Design review of a minibinder against a Nudix hydrolase domain-containing protein

The target was a Nudix hydrolase domain-containing protein from the Rhizobium/Agrobacterium group.

Target sequence: MPKKKNKTYLGQLAEAADKLFHGQAVDQYAAICYRRRPDSQAIEVLLITSRETGRWVIPKGWAMDKRLPHQVAEREAWEEAGVKGKAKKKPFGYYTYLKTLDTGGKVPSIVQVHLVEVVALQTEFKEKGQRSIAWFPPHEAATHVREPELKGLLGKVESLLGRQATGGTVDRKAS

Starting binder sequence: SKEIKKQLKELDELIDNMEKQFNEVMPNPSKETEDEFDEAHEKAKSQMRKYIKKGNEDKTIDVFQSFMTDIYFLMQ

A model of the two together, with the target as the first chain:
Amino acid sequence: MPKKKNKTYLGQLAEAADKLFHGQAVDQYAAICYRRRPDSQAIEVLLITSRETGRWVIPKGWAMDKRLPHQVAEREAWEEAGVKGKAKKKPFGYYTYLKTLDTGGKVPSIVQVHLVEVVALQTEFKEKGQRSIAWFPPHEAATHVREPELKGLLGKVESLLGRQATGGTVDRKAS
Amino acid sequence: SKEIKKQLKELDELIDNMEKQFNEVMPNPSKETEDEFDEAHEKAKSQMRKYIKKGNEDKTIDVFQSFMTDIYFLMQ
């Protein structure tokens, strides 16, 4: 009911900055789930919709006791998207977003991203039916997500997995 | 507009305070760290001012998120 207690959005950014500098950012772990199409060898990555905003994101979740970061990424990929896969232990990269708390305040979340090679897609999983799930070429996936660093991570996937194309067509499209 | 001027003032306070906070957390940074912070700080300030003037809250927040990533790793 009371809407008039909300700070301006810039005030919320200031609050998030204070938390960052006081070591109060939260950690999350995420999966870029990838597969190769058998016919074309094209790389696809998985996006899901956030239940809170409806925006395209990658599977992610909180740190867990007794689980390494890549194991968290694997679990979240299964729970949220039905992906059974093998995560690389070494982090692929990081991005930050502002997570809205139940109180309406903002906290920075530092998201550690792991590549997850898809082994199988499960028909039964914890969050089945709760999110839209779709596969995209990495460059197209980058256009759907909002976070600048996540766009960059998605853009790197094809060159790291498939090696750079030696033909000129890719260069002719790039600025 | 009057609302944009208010937001630009809020931005200046936010950005100036973040520099103070960085200096408190990192009182003796290497030259490289100091230069990287200064570059990221000026870039964020410039870009956030641009999007505030355009009334683009979403892009303003996107720039801020990128700046937070920069700061997080500079503090490591």

All structures and binding effects described here were computed, and none was measured.

1. Phe64Tyr and Tyr72Leu, both in the binder's third helix, were predicted to weaken binding greatly relative to the starting design, which remained the baseline. Phe64 had rested against target Leu13 and Ala17, and tyrosine hydrogen-bonded to their backbone while keeping the nonpolar contact with Leu13. Leu72 still met target Leu20 and Ile110. Burying a hydroxyl in a nonpolar patch may have cost more than its hydrogen bonds repaid, though losing the ring at 72 could also have mattered.

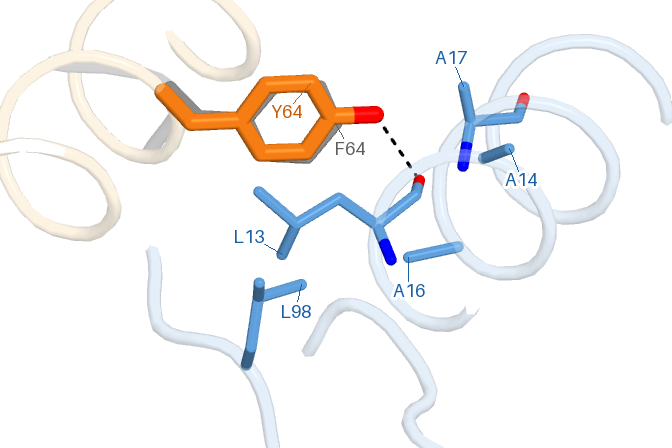
Phe64Tyr, with the old side chain in gray, the new one in orange, and target residues including Leu13 and Ala17 in blue. Throughout, dashed lines are the polar contacts of just the one model drawn; the text counts only contacts that most of the models share.

2. With Asp62Leu and Ser66Arg in the third helix, computed binding went down. Leu62 touched target Pro148 and Glu149 but could not keep aspartate's salt bridge to target Arg146, and binder Asp58 lost its bridge to that arginine too. Arg66 lay against Glu149 without forming a salt bridge or retaining serine's hydrogen bond. Leaving Arg146 without either acidic partner was a plausible cause.

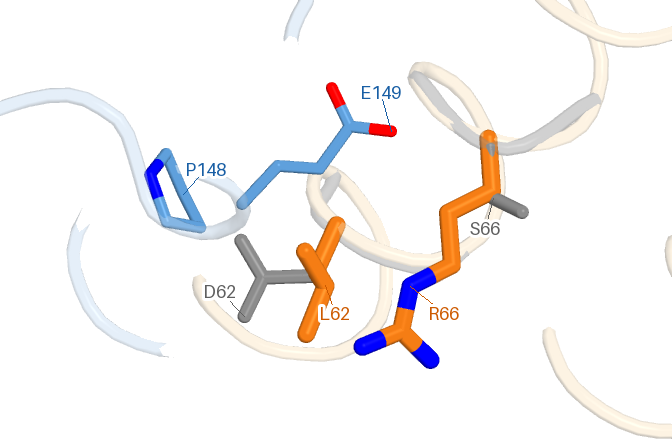
Asp62Leu and Ser66Arg beside target Pro148 and Glu149, with the old binder laid onto the new pose.

3. Asp58Asn and Gln65Glu, also in the third helix, left predicted binding about the same, and the baseline was kept. Asn58 only grazed target Arg146, giving up aspartate's salt bridge and backbone hydrogen bond. Glu65 did what glutamine had done, contacting target Tyr97 and hydrogen-bonding to the backbone of Leu98. The charge at 58 appeared dispensable, perhaps because binder Asp62 still paired with the arginine.

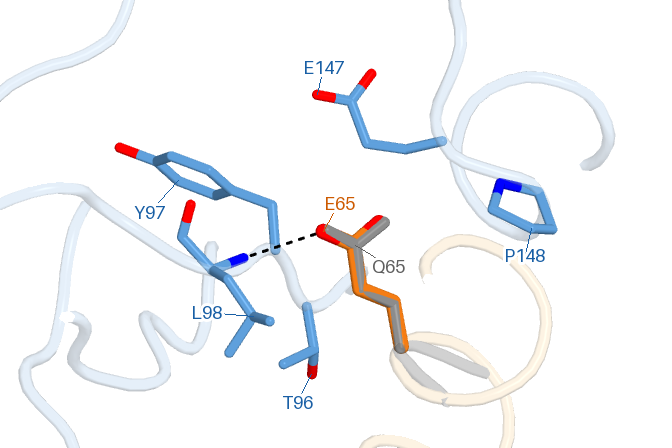
Gln65Glu among target residues including Thr96, Tyr97 and Leu98.

4. The third-helix mutations Thr60Ile and Asp70Val made no appreciable difference to computed binding and were not adopted. Isoleucine leaned on target Tyr9 as threonine had. Val70 removed a negative charge close to target Glu149 but found no steady contact itself. Binder Gln7 and Glu10 gained hydrogen bonds while Ile52 and Ile61 lost nonpolar contacts, so gains and losses may have cancelled.

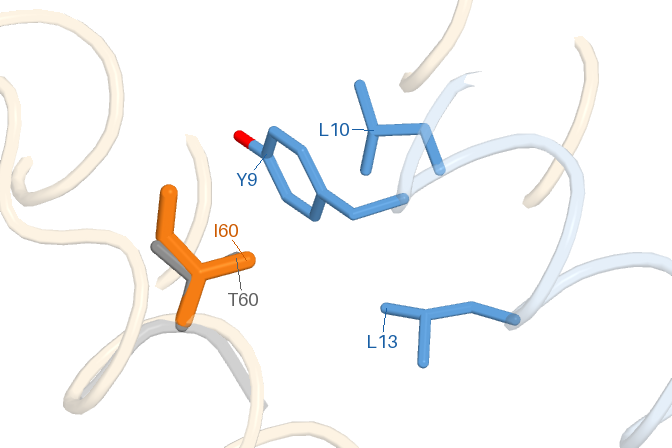
Thr60Ile next to target Tyr9, Leu10 and Leu13.

5. Thr60Val and Met68Leu, in the third helix, were predicted to strengthen binding, and this variant became the baseline. Valine kept the contact with target Tyr9 while replacing a hydroxyl with a methyl group. Leu68 retained methionine's contacts with target Leu20, Thr96 and Pro108, though not Leu98. Nearby, binder Thr69 gained a hydrogen bond to target Glu149, and binder Asp70 no longer sat close to that like charge. The less flexible leucine may have filled its site at a lower entropic cost, but neither mutation was tested alone.

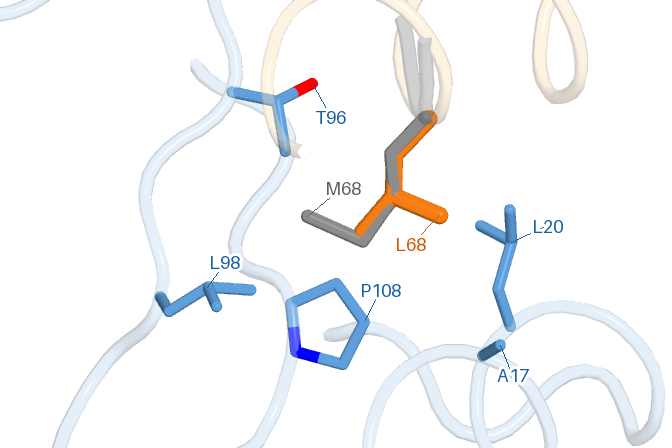
Met68Leu surrounded by target Ala17, Leu20, Thr96, Leu98 and Pro108.

6. Introducing Ile61Glu and Phe73Trp into the third helix was predicted to destabilize the complex relative to the new baseline. Ile61 had covered target Tyr9 and Leu13, whereas glutamate formed salt bridges with target Lys106 and Arg146. Trp73 kept phenylalanine's contact with target Tyr94. The new ion pairs may not have repaid the cost of stripping water from a carboxylate beside a nonpolar patch, although the bulkier tryptophan could have contributed.

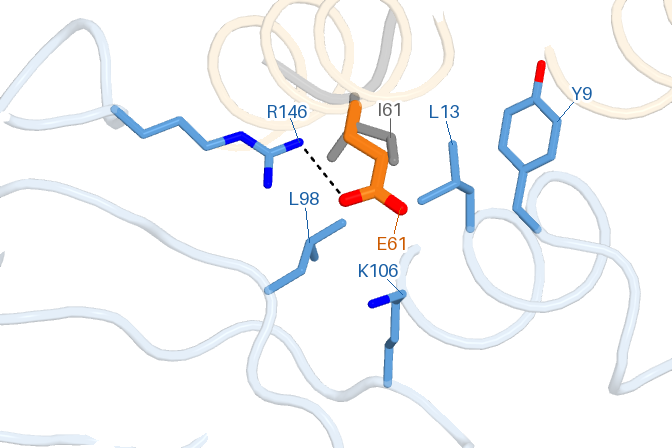
Ile61Glu with target Tyr9, Leu13, Leu98, Lys106 and Arg146.

7. Computed binding went down sharply with Leu68Phe and Ile71Met, a turn apart in the third helix. Phe68 kept leucine's partners and added target Ala16, Ala17 and Leu98, but Met71 only brushed target Leu20 and Phe21, against which isoleucine had been seated. The larger ring may have wedged the surfaces apart, or flexible methionine may have covered the patch poorly. Extra contacts at one position did not mean a better overall fit.

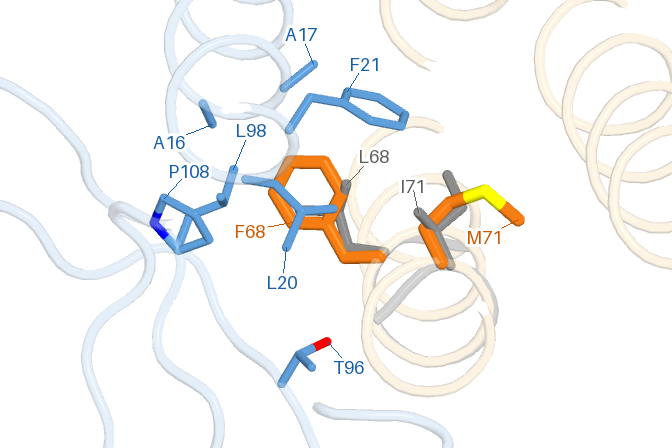
Leu68Phe and Ile71Met facing target residues including Ala17, Leu20, Phe21 and Pro108.

8. In the binder's first helix, Leu14Val and Gln21Gly were predicted to weaken binding substantially. The shorter valine reached target Ala14 but no longer Leu13. Gly21 lost glutamine's hydrogen bond to target Asp18 and most of its contact with target Phe21. Both new residues also favor helices less than those they replaced, so a less stable helix may have compounded the lost contacts.

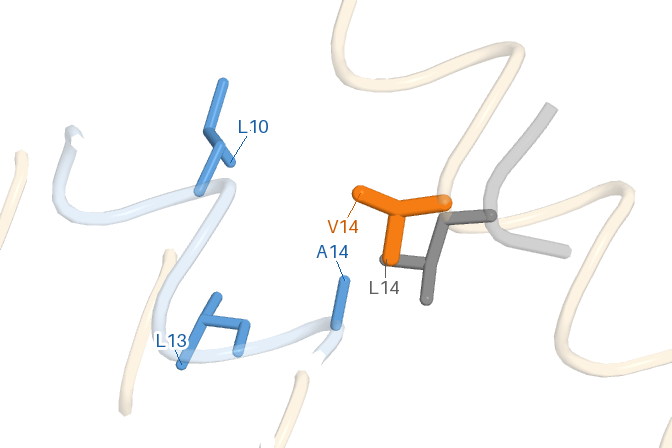
Leu14Val opposite target Leu10, Leu13 and Ala14.

9. His41Ala in the second helix and Ile71Thr in the third lowered computed binding. Neither residue at 41 made steady contact with the target. Thr71 still met target Leu20 and Phe21, but brought a smaller, partly polar side chain to a hydrophobic surface, and binder Phe64 and Leu68 lost some contacts. That made position 71 the likelier cause, without excluding an effect of Ala41 on the binder's fold.

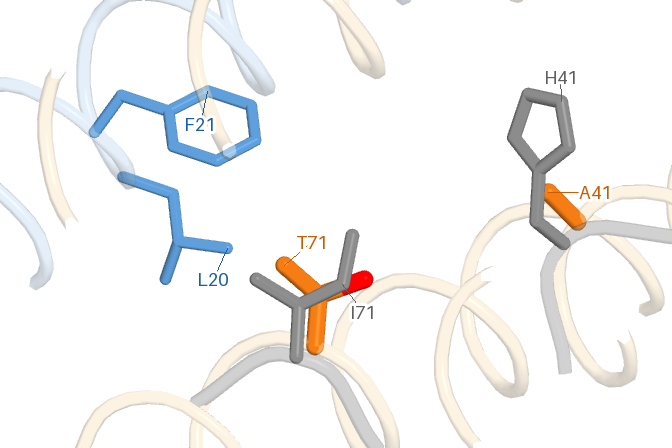
Ile71Thr and His41Ala, shown with target Leu20 and Phe21.

10. The third-helix pair Asp62Tyr and Phe64Ala was predicted to destabilize the complex severely. Tyr62 stayed against target Pro148 and hydrogen-bonded to Arg146, but the salt bridge was gone. Phe64 had spanned target Leu13, Ala17 and Leu98, of which alanine reached only Leu13, and binder Gln65 and Leu68 lost contacts with the target's strands. Removing the ring probably left a hollow in the interface, with the lost charge a possible further cost.

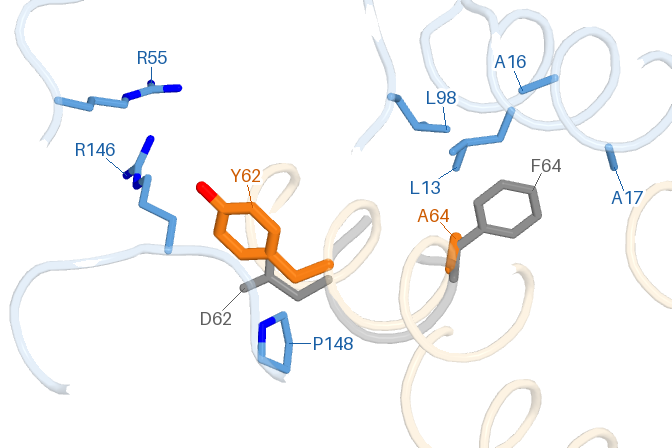
Asp62Tyr and Phe64Ala amid target residues including Leu13, Ala17, Leu98, Arg146 and Pro148.

11. Gln21Lys in the first helix, combined with Ser66Gln in the third, sent computed binding far down. Lys21 stayed against target Phe21 but lost the hydrogen bond to target Asp18 and formed no salt bridge in its place. Gln66 gained a hydrogen bond to target Glu149, which serine had scarcely reached in this baseline. Together with variant 8, this suggested that binder Gln21 mattered, although neither variant isolated it.

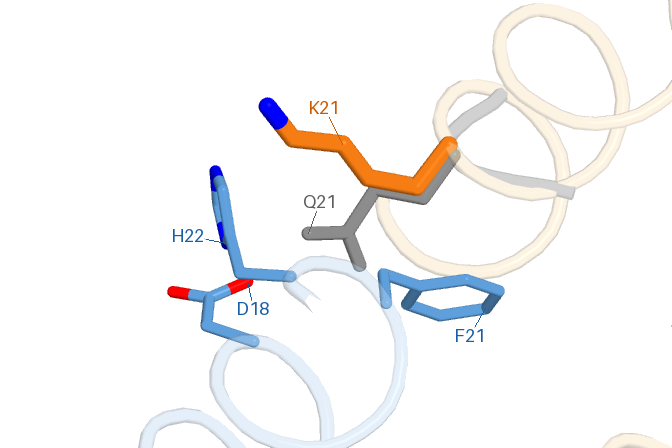
Gln21Lys near target Asp18, Phe21 and His22.

12. Gln65Asn and Ser66Pro, neighbors in the third helix, were predicted to stabilize the complex, and both were carried into the baseline. Asn65 lay against target Thr96 and Leu98, giving up glutamine's contact with Tyr97 and its hydrogen bond to the Leu98 backbone. Pro66 settled against target Glu149, where serine had made only glancing contact. Compact side chains may have suited this stretch, but proline usually strains a helix, and the contacts did not clearly explain the gain.

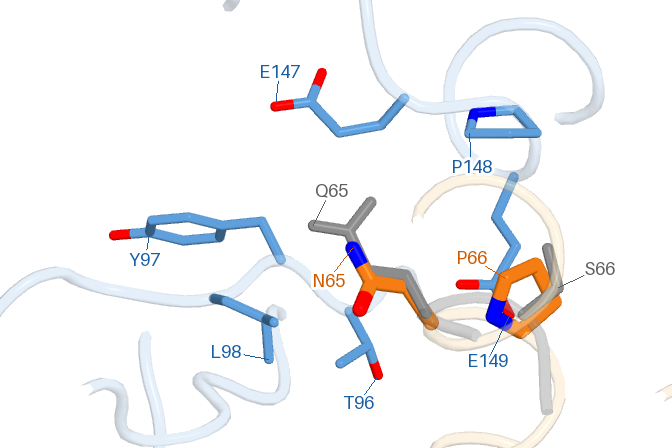
Gln65Asn and Ser66Pro alongside target residues including Thr96, Tyr97, Leu98 and Glu149.

13. Against that baseline, Ile52Met in the second helix and Thr69Arg in the third were predicted to weaken binding. Met52 preserved the contact with target Leu10. Arg69 reached target Tyr94 and formed a salt bridge with Glu149, but lost threonine's hydrogen bonds to target Thr96 and Glu149. Binder Gln7 and Glu10 also lost hydrogen bonds. A short hydroxyl-bearing side chain may have fitted between Thr96 and Glu149 better than a long, charged one.

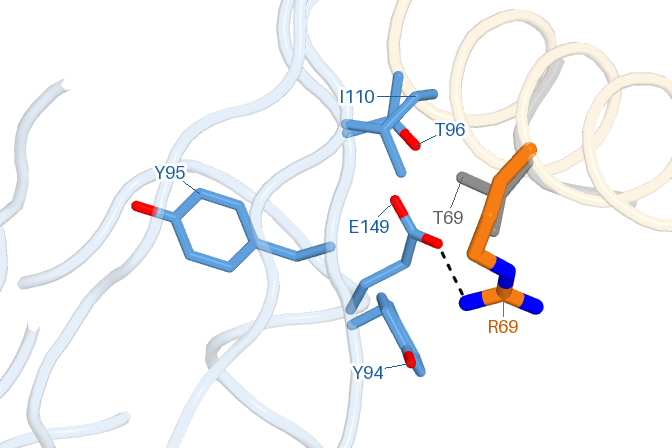
Thr69Arg with target Tyr94, Tyr95, Thr96, Ile110 and Glu149.

14. With Leu14Ile in the first helix and Leu68Val in the third, computed binding fell steeply. Ile14 kept target Ala14 and exchanged Leu13 for Leu10. Val68 touched target Ala17 and Phe21 but lost leucine's reach to Leu20, Thr96 and Pro108, and binder Met18 and Phe22 lost contacts as well. Valine was probably too short to span the gap between the target's helix and its strands.

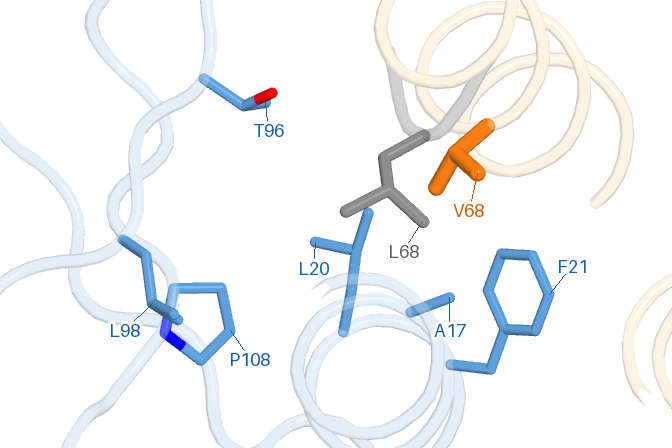
Leu68Val among target residues including Ala17, Leu20, Phe21, Thr96 and Pro108.

15. Gln7Tyr and Leu14Ile, both in the first helix, left predicted binding essentially unchanged, and the baseline stood. Tyr7 remained against target Leu10 without glutamine's hydrogen bond to target Tyr9. Ile14 again traded target Leu13 for Leu10. Its tolerance here pointed to Leu68Val as the main liability in variant 14, and suggested that losing the Leu13 contact did not by itself explain variant 8.

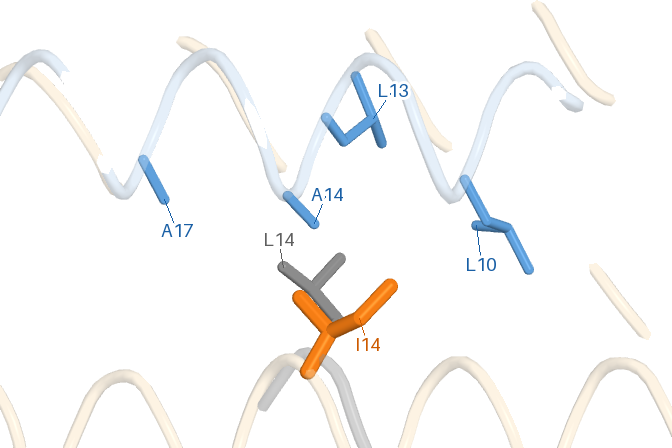
Leu14Ile facing target Leu10, Leu13, Ala14 and Ala17.

16. Leu14Val in the first helix and Asp58Trp in the third were predicted to destabilize the complex greatly. In the baseline, Leu14 contacted target Leu13 and Ala14, and Asp58 paired with target Arg146. The variant could not be placed reliably on the target, so its contacts offered no explanation. Because asparagine had been tolerated at 58, tryptophan's bulk or valine's smaller size seemed a likelier cause than the lost charge.

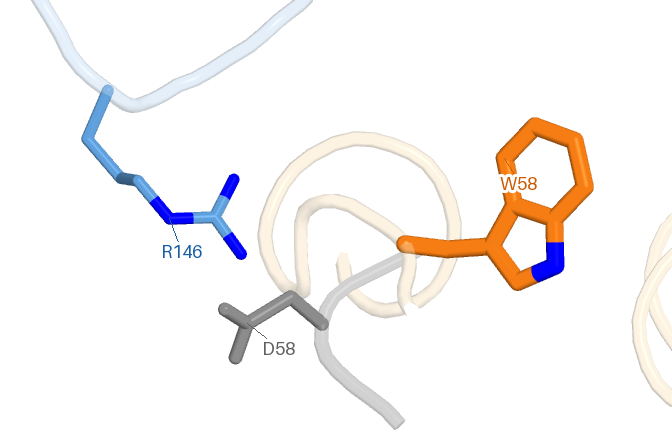
Asp58Trp beside target Arg146, with the variant laid onto the earlier design's pose.

17. Computed binding held roughly steady with Glu10Thr in the first helix and Ile61Val in the third, and neither was retained. Thr10 kept contact with target Leu10 but lost glutamate's hydrogen bond and contact with target Thr8. Ile61 had rested on target Leu13, while valine only skimmed that residue and Tyr9. These contacts appeared to contribute little, which suggested that any penalty from Glu61 in variant 6 came more from its charge than from lost packing.

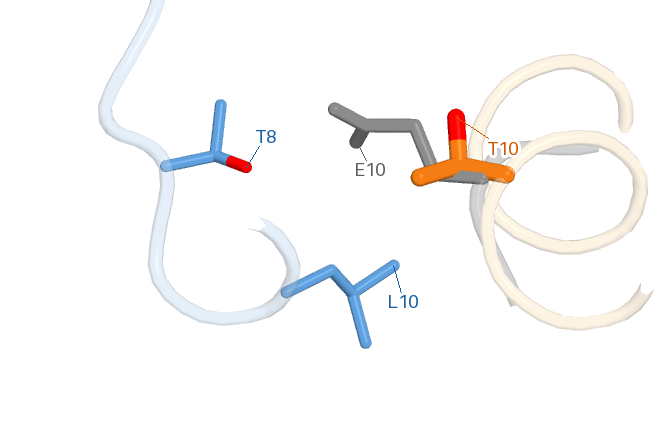
Glu10Thr next to target Thr8 and Leu10.

The best design overall was variant 12, which carried Thr60Val, Gln65Asn, Ser66Pro and Met68Leu. It was predicted to bind far more strongly than the starting design, and its interface was modelled with confidence.

Final binder sequence: SKEIKKQLKELDELIDNMEKQFNEVMPNPSKETEDEFDEAHEKAKSQMRKYIKKGNEDKVIDVFNPFLTDIYFLMQ

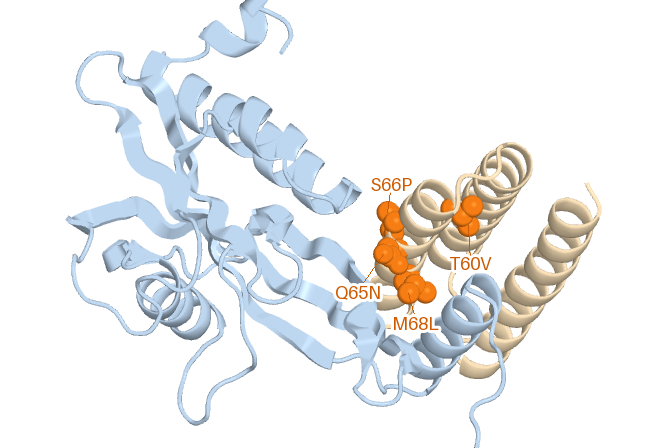
The whole final complex, with the target in pale blue, the binder in pale orange, and the side chains that differ from the start as orange spheres.

The predictions favored a binder that covered the target's nonpolar helical face, from Tyr9 to Phe21, and reached across to Thr96, Leu98 and Pro108 on its strands. Because mutations came in pairs, each position's preference remained an inference. At the center, the favored binder residues were Phe64, an aromatic ring without a hydroxyl; Leu68, between valine and phenylalanine in size; and Ile71, branched and fully nonpolar. Position 14 accepted leucine or isoleucine. Binder Met18, Phe22, Val25 and Met75 surrounded target Phe21 but were never varied.

Around that core, the predictions favored particular polar pairings: binder Gln21 with target Asp18, binder Asp62 with target Arg146, and binder Thr69 with target Thr96 and Glu149. They also favored Val60 alongside Leu68, and the compact pair Asn65 and Pro66. Binder positions 7, 10, 58, 61 and 70 each tolerated a substitution with little computed effect.

The changes to avoid, as far as the predictions went, were shrinking or enlarging the central side chains at 64 and 68, placing valine at 14, adding charge or polarity at 61 or 71, and replacing the polar partners at 21, 62 and 69. Variants that gained salt bridges still lost computed binding, so the models appeared to favor well-fitted nonpolar side chains and the existing polar pairs over added charge.